# Side-chain replacements in a minibinder against LptE

A phenylalanine on a helix of the target lay against two of the starting binder's helices at once, making it the landmark of the site. The target was the bacterial LPS-assembly lipoprotein LptE, and the binder was a 66-residue minibinder. All structures and binding outcomes described here were computed, and none was measured in an experiment.

Target sequence: MKLKVRRTTVAGMSTALALTLAGCGYHVAGRSDSLPKSIHVIAVPALENKTAIYRIEQKLTAATVHEFLVKTPYRVVSDPANSDAVLRGKILSLEAVPLLFDTATGRAATMLVTMKCEVTFEERETGKILYHTDNFLFRNEYEIPTVVTPSTGQVNPSTLAAFFQEQDPALDRMAQDFAARLVAAVVENY

Starting binder sequence: SPIDYFAELYRRSGLSAVEVAERAIEYARRRYAPEGPRAIARFIQRAIQRPFLEQLRYGLPEERQQ

The predicted pose of the binder on its target:
């Protein structure tokens, strides 16, 4: 019984491991449906902000440009006239709601972000639509930093000012995560 | 509620989020002193969370006046 179980377990584990490795390799190697080889320069004009949230498109556009430059071989410009393909986006809605805050443990509050966008990626010369969706959904949770020391009730004025600075770390992480999902969708969807 | 008061103050005034937060901190120190520093901290963190979300939704005060 014990020898039979050990031999079966070892054989099963080896087979499962081999299948896992092969599966991972296939997904990476299966990216043969990348963008047309004629595309070298992608234009990313400022995203259109259809929400009531002011200036959010600046962070999202900058993050999207950065993601293309870091994760892809393409050059990026802002003017469509100087490009092979154009990525256009409309931020249709962005909702951010606070979640639980726990001062006893010192855990930061959490912001739940839900964003909906319309996205079009088209080849400039032909007008061919390479990718389009009316319903690009992004949802994630982000910690909001604490500025008050729970045990003392003290607030450092410099920490308070930094919390409200233009580049809040939570908004920057949101923009980076959004851009990663957007660029992946554009590059991998063919 | 006092939290709602500071959120509304931010929405209807030209005050920055920092200025509203400073007023909320002063209020918390006076109102919750008998309950101790953890109660003060709890109120402060909740109160500054509202101006943060309002700044996200409506922008900075100077931008809203343009």
């Amino acid at each position: 019984m014990k020898l039979k179980v050990r031999r079966t377990t070892v054989a099963g584990m080896s087979t499962a491991l081999a299948l896992t490795l092969a599966g991972c390799g296939y997904h990476v190697a299966g990216r043969s449906d990348s963008l047309p080889k004629s595309i070298h320069v992608i234009a990313v004009p400022a995203l259109e902000n259809k929400t009531a949230i002011y200036r959010i498109e600046q962070k999202l556009t900058a993050a999207t440009v950065h993601e293309f430059l870091v994760k892809t071989p393409y050059r990026v410009v802002s003017d469509p006239a100087n490009s092979d393909a154009v990525l256009r986006g409309k931020i249709l809605s962005l909702e951010a709601v606070p979640l639980l805050f726990d001062t006893a443990t010192g855990r930061a509050a959490t912001m739940l972000v839900t964003m909906k966008c319309e996205v079009t990626f088209e080849e400039r010369e032909t007008g061919k639509i390479l990718y389009h969706t009316d319903n690009f959904l992004f949802r994630n949770e982000y910690e909001i930093p604490t500025v008050v020391t729970p045990s003392t009730g003290q607030v450092n004025p410099s920490t308070l000012a930094a919390f409200f600075q233009e580049q809040d770390p939570a908004l920057d992480r949101m923009a980076q995560d959004f851009a990663a999902r957007l660029v992946a969708a554009v590059v991998e969807n063919y | 509620s006092p939290i709602d008061y500071f959120a509304e103050l931010y929405r209807r005034s030209g005050l920055s989020a920092v200025e509203v937060a400073e007023r909320a901190i002063e209020y918390a120190r006076r109102r919750y002193a008998p309950e101790g520093p953890r109660a003060i901290a709890r109120f402060i963190q909740r109160a500054i969370q509202r101006p943060f979300l309002e700044q996200l939704r409506y922008g900075l005060p100077e931008e809203r006046q343009q």

That phenylalanine was the target's Phe164. The binder met it with Ala17, Val18 and Ala21 from helix 2 and with Pro51 from helix 3. Each variant was built on the best design available at the time, called the parent, and compared with it.

## Arg38 to Gly

The binder bearing Arg38 to Gly was predicted to stick to the target less well than the parent. In helix 3, Arg38 had only grazed the target's Thr103, Ala104 and Pro150, yet the variant could not be placed reliably. Such light contacts hardly explained the loss, though glycine's flexibility may have weakened the helix. Arg38 stayed.

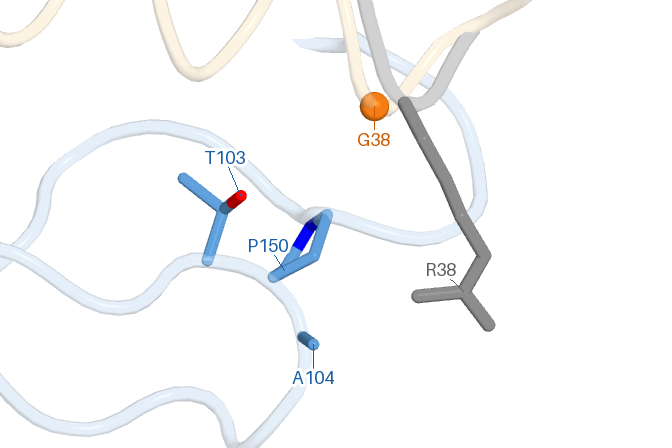
Arg38 to Gly, overlaid on the parent's pose, with the old side chain gray, the new one orange and the target's Thr103, Ala104 and Pro150 blue. Dashes in these pictures mark polar contacts in a single prediction; the text goes by what most predictions agree on, which may be fewer bonds.

## Val18 to Glu and Ala41 to Arg

Replacing Val18 with Glu and Ala41 with Arg was likely a setback. In the parent, Val18 had rested on the target's Phe164, and Ala41, in helix 3, on the target's loop residues Val148 and Pro150. The variant had no dependable binding position. Both replacements brought a larger, charged side chain to a nonpolar surface, so either could have been responsible. Neither was kept.

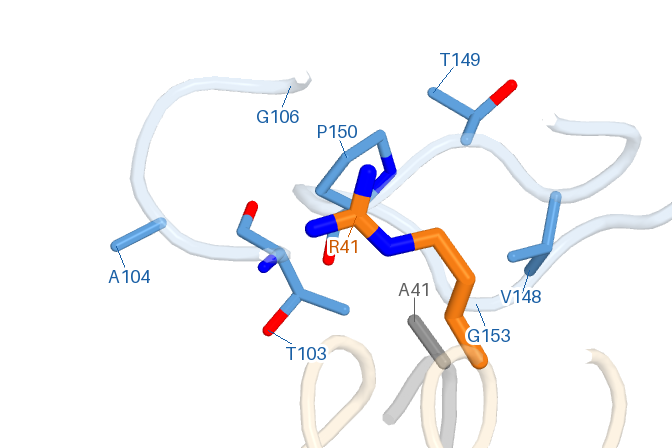
Ala41 to Arg, overlaid on the parent's pose near the target's Val148, Thr149 and Pro150.

## Pro51 to Leu and Phe52 to Trp

Against the target, the variant with Pro51 to Leu and Phe52 to Trp performed far better than the parent in the prediction. Leu51 lay on the target's Phe164, as the proline had. Trp52 kept the old ring's contacts with the target's Met111 and Phe163, but exchanged Ile144 for Gln167, to which its backbone also formed a hydrogen bond. The binder's Gln45 lost a hydrogen bond to the backbone of the target's Val147.

Leucine probably suited helix 3 better, since proline lacks the amide hydrogen used in helical bonding, and the larger indole may have filled the site more fully. This comparison could not divide the credit. The variant became the parent.

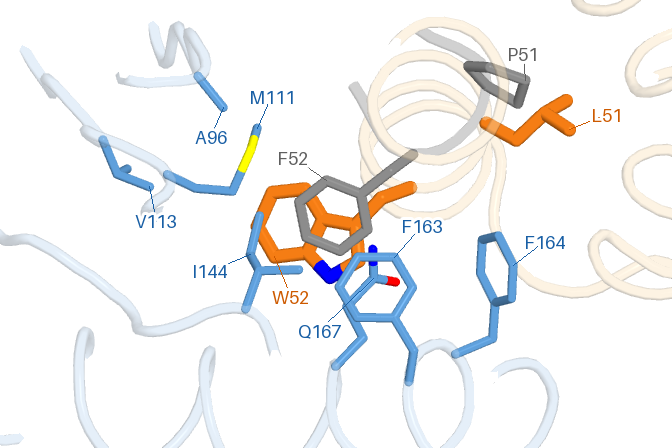
Pro51 to Leu and Phe52 to Trp, with the target's Met111, Ile144, Phe163, Phe164 and Gln167.

## Ala17 to Trp and Glu63 to Val

With Ala17 to Trp and Glu63 to Val, the binder was expected to hold the target far more weakly than the parent did. Trp17 reached beyond the target's Phe164 to Leu160 and Phe163, while the binder's Gln55 lost its hydrogen bond to the Phe164 backbone. In the binder's tail, Val63 still touched the target's Tyr54 but lacked the backbone hydrogen bond that Glu63 had made there. The bulky indole may have disturbed the fit, although its effect was not isolated. Both replacements were dropped.

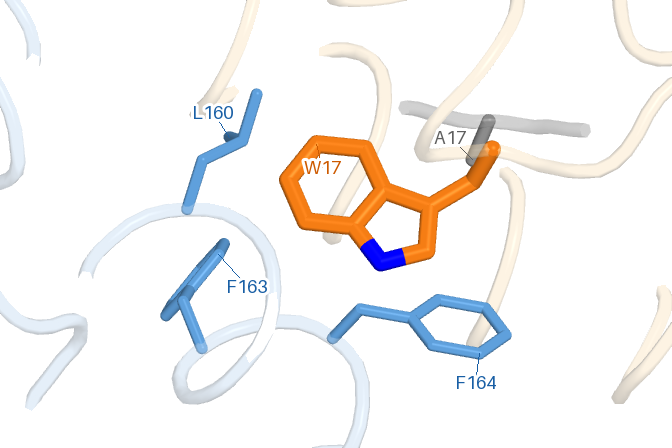
Ala17 to Trp, beside the target's Leu160, Phe163 and Phe164.

## Glu63 to Arg

Glu63 to Arg was likely a wash. Arginine gave up both the packing and the hydrogen bond with the target's Tyr54 and found no lasting partner, while a few contacts elsewhere were rearranged. Tolerance of a charge reversal suggested that this tail position contributed little. The parent kept Glu63.

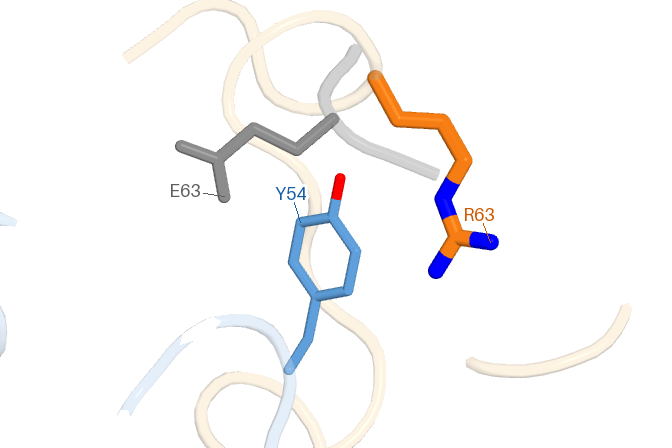
Glu63 to Arg, with the target's Tyr54.

## Ala41 to Leu and Trp52 to His

The variant combining Ala41 to Leu with Trp52 to His was computed to perform far worse than the parent. Leu41 retained the target's Val148 but lost Pro150, and the binder's Pro37 left Ser151 and Thr152 in the same target loop. His52 stayed on the target's Phe163 and Gln167 and formed a hydrogen bond to Tyr142, but no longer reached Met111. Crowding at the loop, a smaller and more polar ring at position 52, or both could have accounted for the result. The pair was discarded.

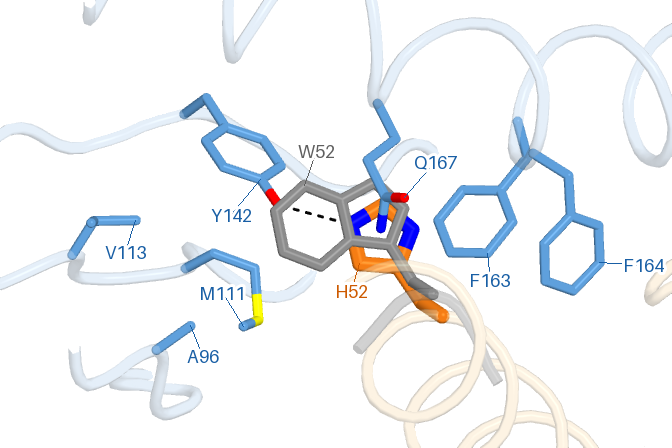
Trp52 to His, among the target's Met111, Tyr142, Phe163 and Gln167.

## Gln49 to Ile

The binder bearing Gln49 to Ile was predicted to stick better than the parent. From helix 3, the glutamine had touched the target's Pro98 and Met111. Isoleucine kept those partners and added the target's strand residues Ala96 and Val97, along with Ile144 in a loop. A branched hydrocarbon probably matched this nonpolar patch better than an amide, which is costly to bury without hydrogen bonds. Ile49 was carried forward.

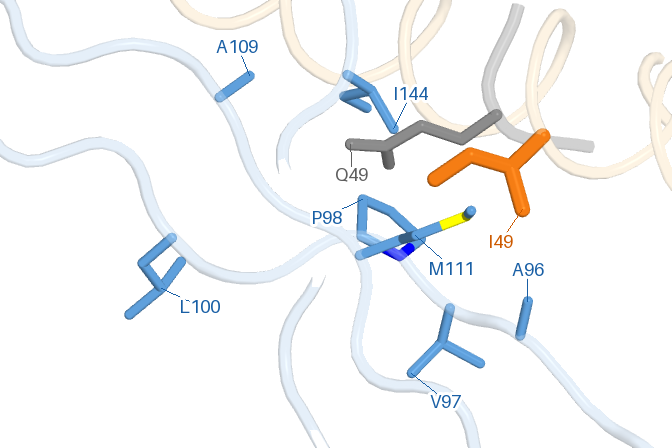
Gln49 to Ile, with the target's Ala96, Val97, Pro98, Met111 and Ile144.

## Arg29 to Ile

Arg29 to Ile was likely an improvement. In helix 2, Arg29 had leaned on the target's Val155, whereas isoleucine made no persistent contact with the target. The binder's Ala21 regained the target's Phe164, but the contacts offered no clear explanation. An indirect effect on the packing of the binder's own helices was one possibility. This variant became the parent.

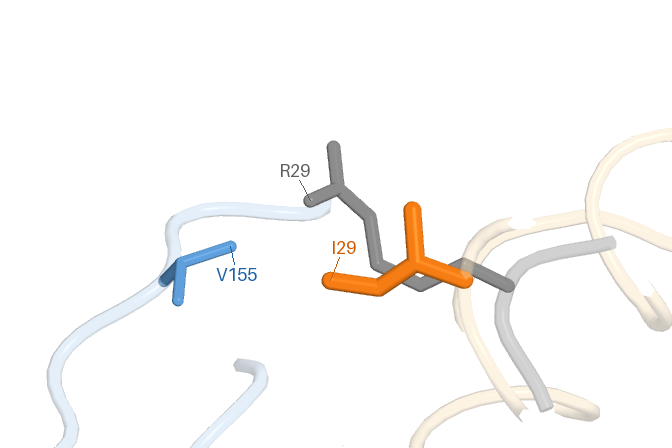
Arg29 to Ile, with the target's Val155.

## Leu51 to Asp

Against the target, the Leu51 to Asp variant was predicted to fare far worse than the parent. Leucine had packed against the target's Phe164, and with aspartate no convincing complex formed. A short, charged side chain was presumably a poor partner for the aromatic ring, and aspartate also tends to destabilize helices. Leu51 was retained.

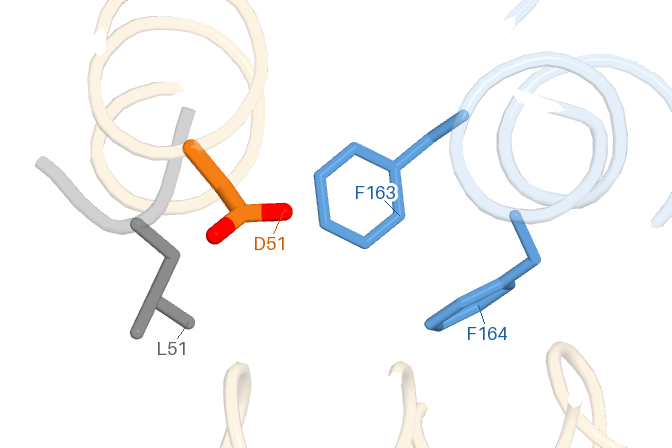
Leu51 to Asp, with the target's Phe163 and Phe164.

## Ile40 to Thr

The binder carrying Ile40 to Thr was expected to stick about as well as the parent. Both side chains reached from helix 3 to the target's Val148. Threonine shares isoleucine's branching near the backbone, which may have been enough to preserve this contact despite the added hydroxyl. The parent was unchanged.

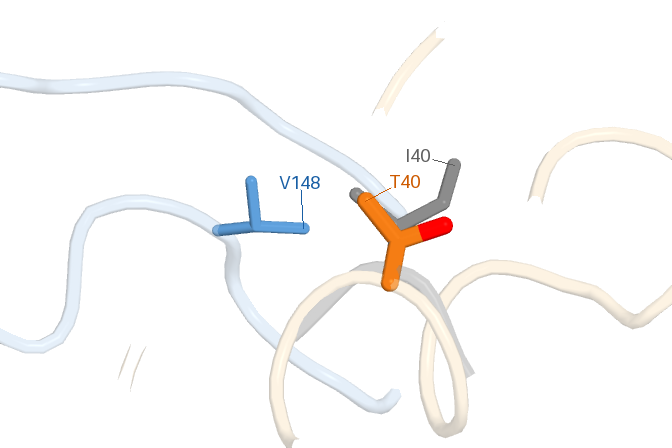
Ile40 to Thr, beside the target's Val148.

## Trp52 to Tyr and Arg57 to Ile

Trp52 to Tyr together with Arg57 to Ile was likely a large setback. In this parent, Trp52 had contacted the target's Met111, Phe163, Phe164, Gln167 and Met174. Tyr52 touched only the target's Phe163 and Asp168, and the backbone hydrogen bond to Gln167 was gone. Farther along helix 3, position 57 moved from the target's Ala52 to its Arg55 and Ile56, and the binder as a whole shifted. Tyrosine may have been unable to fill the indole's space, but Ile57 could also have driven the movement. Neither was kept.

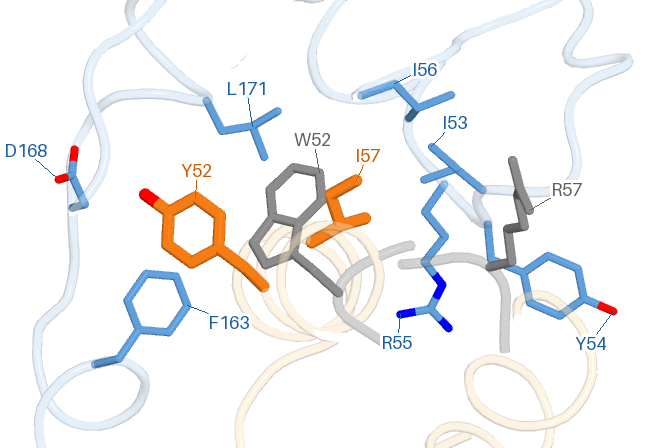
Trp52 to Tyr and Arg57 to Ile, with the target's Arg55, Ile56, Phe163 and Asp168.

## Leu51 to Pro

The Leu51 to Pro variant performed far worse than the parent in the modelling. Where leucine had sat on the target's Phe164, restoring the starting proline left the binder without a well-defined placement. Because Trp52 was still present, this reversal showed that leucine mattered in its own right in this parent. The starting design had accommodated proline, but probably at some cost to the shape of helix 3. Leucine stayed.

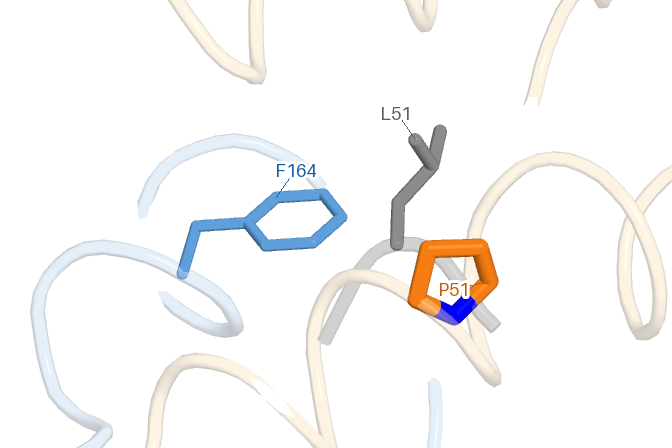
Leu51 to Pro, overlaid on the parent's pose beside the target's Phe164.

## Ile44 to Leu and Leu56 to Phe

The binder bearing Ile44 to Leu and Leu56 to Phe, both in helix 3, was predicted to stick far less well than the parent. Leu44 kept the target's Val148 but lost Val147. Phe56 remained against the target's Ile53, Gln167 and Leu171 but lost Leu94. New backbone hydrogen bonds joined Phe56 to the target's Tyr54 and the binder's Tyr58 to the target's Ala52. These apparently did not offset a poorer side-chain fit at one or both positions, and the pair was dropped.

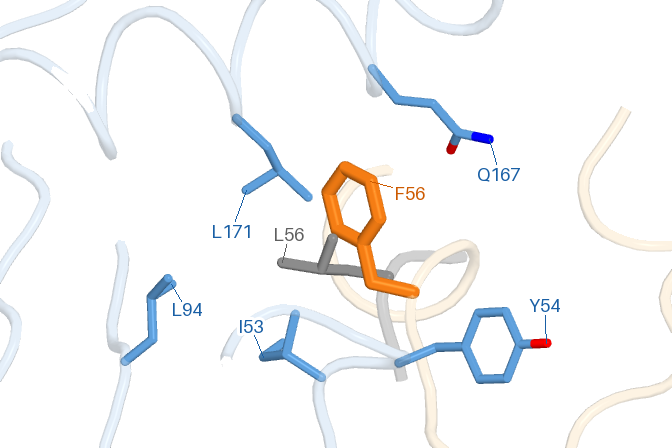
Leu56 to Phe, among the target's Ile53, Tyr54, Leu94, Gln167 and Leu171.

## Ile48 to Leu

Ile48 to Leu was likely a step backward. This helix 3 position exchanged the target's Pro145 for Val147, Leu160, Phe163 and Phe164. Meanwhile, the binder's Ile25, Pro37 and Arg38 lost their respective contacts with the target's Val147, Gly153 and Pro150. Moving the side chain's branch point may have gained local partners at the expense of the wider fit along that target loop. Ile48 was retained.

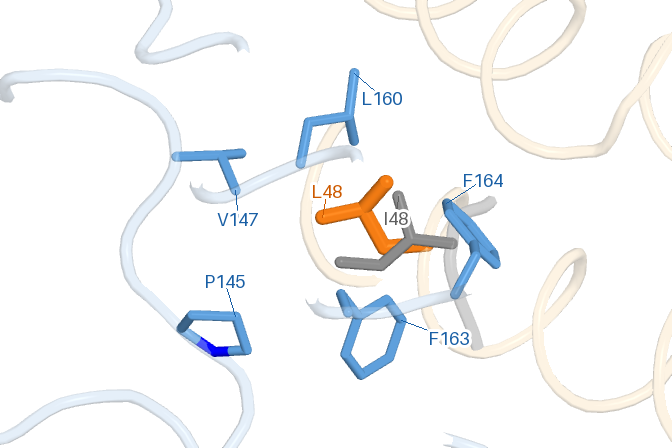
Ile48 to Leu, with the target's Pro145, Val147, Leu160, Phe163 and Phe164.

## Ala17 to Phe and Arg42 to Tyr

Against the target, the variant with Ala17 to Phe and Arg42 to Tyr was computed to do far worse than the parent. Phe17 still met the target's Phe164. In helix 3, Tyr42 reached the target's Pro98 and Leu100, whereas arginine had lacked a stable partner. However, the binder's Trp52 lost the target's Phe164 and Gln167, including the hydrogen bond, and its Glu63 approached the like-charged Asp168 of the target.

As with Trp17, a large ring at position 17 coincided with lost bonding to the target's helix. That suggested crowding, although neither ring was tested alone. Both replacements were discarded.

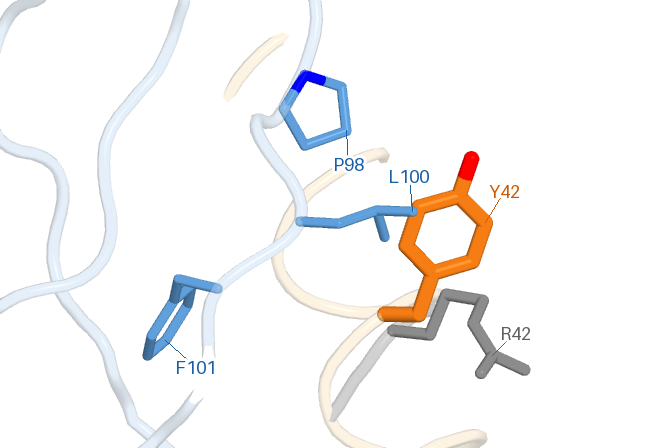
Arg42 to Tyr, with the target's Pro98, Leu100 and Phe101.

## Ile49 to Phe

With Ile49 to Phe, the binder was expected to hold the target far less firmly than the parent did. Phenylalanine kept the target's Pro98 and Ile144 but lost Ala96, Val97 and Met111, and the binder settled in a different position. Taken with the glutamine result, this suggested that the patch favored a side chain both nonpolar and compact. Ile49 stayed.

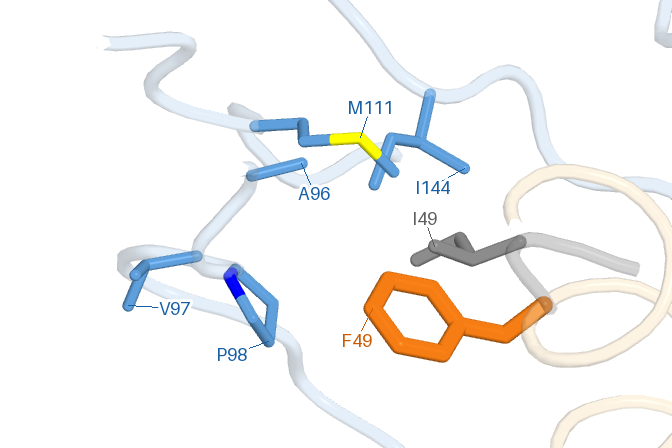
Ile49 to Phe, with the target's Ala96, Val97, Pro98, Met111 and Ile144.

## Ala21 to Thr

Ala21 to Thr likely made little difference. In helix 2, alanine had touched the target's Leu160 and Phe164. Threonine kept only Leu160, which the binder's Val18 now also reached. The position seemed to have room for a modest increase in size without benefiting from it, and the parent was retained.

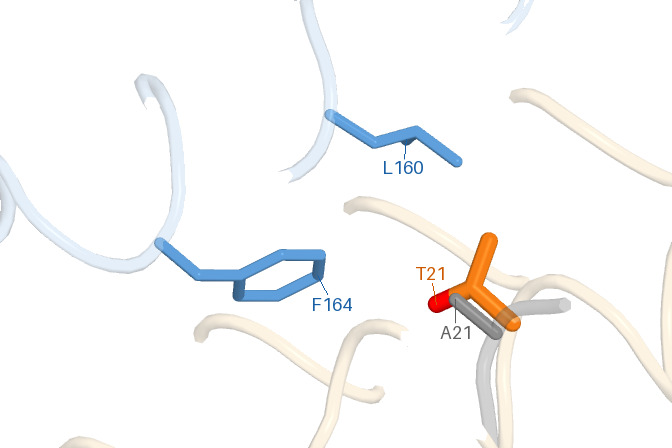
Ala21 to Thr, beside the target's Leu160 and Phe164.

## Arg29 to Ile, Gln49 to Ile, Pro51 to Leu and Phe52 to Trp combined

The best design overall carried these four replacements. It was predicted to bind far better than the starting design, and its interface was modelled with confidence.

Final binder sequence: SPIDYFAELYRRSGLSAVEVAERAIEYAIRRYAPEGPRAIARFIQRAIIRLWLEQLRYGLPEERQQ

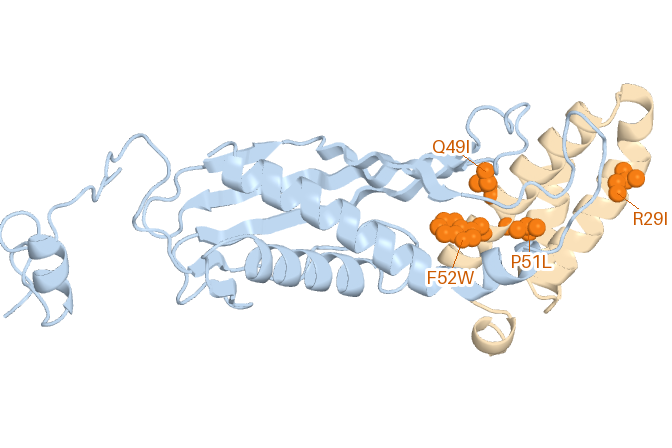
The whole final complex, with the target pale blue, the binder pale orange and the side chains that differ from the start shown as orange spheres.

The predictions favored a largely nonpolar face on binder helix 3. The clearest preferences were for a compact, branched isoleucine at position 49, against the target's patch around Pro98 and Met111, and a helix-friendly leucine at 51, against the target's Phe164. Isoleucine was also preferred to leucine at 48. Tryptophan at 52 spanned the target's Met111, Phe163 and Gln167, with the binder's aliphatic Ile44 and Leu56 extending the face on either side, although these positions were only changed in pairs. Small residues appeared to suit binder positions 17 and 41, with the same caveat. Isoleucine at 29 helped without a lasting target contact, while positions 21, 40 and 63 tolerated the single replacements tried.

The predictions argued against aspartate or proline at binder position 51, phenylalanine at 49 and glycine at 38, and less certainly against charged residues at 18 and 41 or smaller rings at 52. Overall, they favored side chains that fitted the target's nonpolar patches while leaving the rest of the interface in place.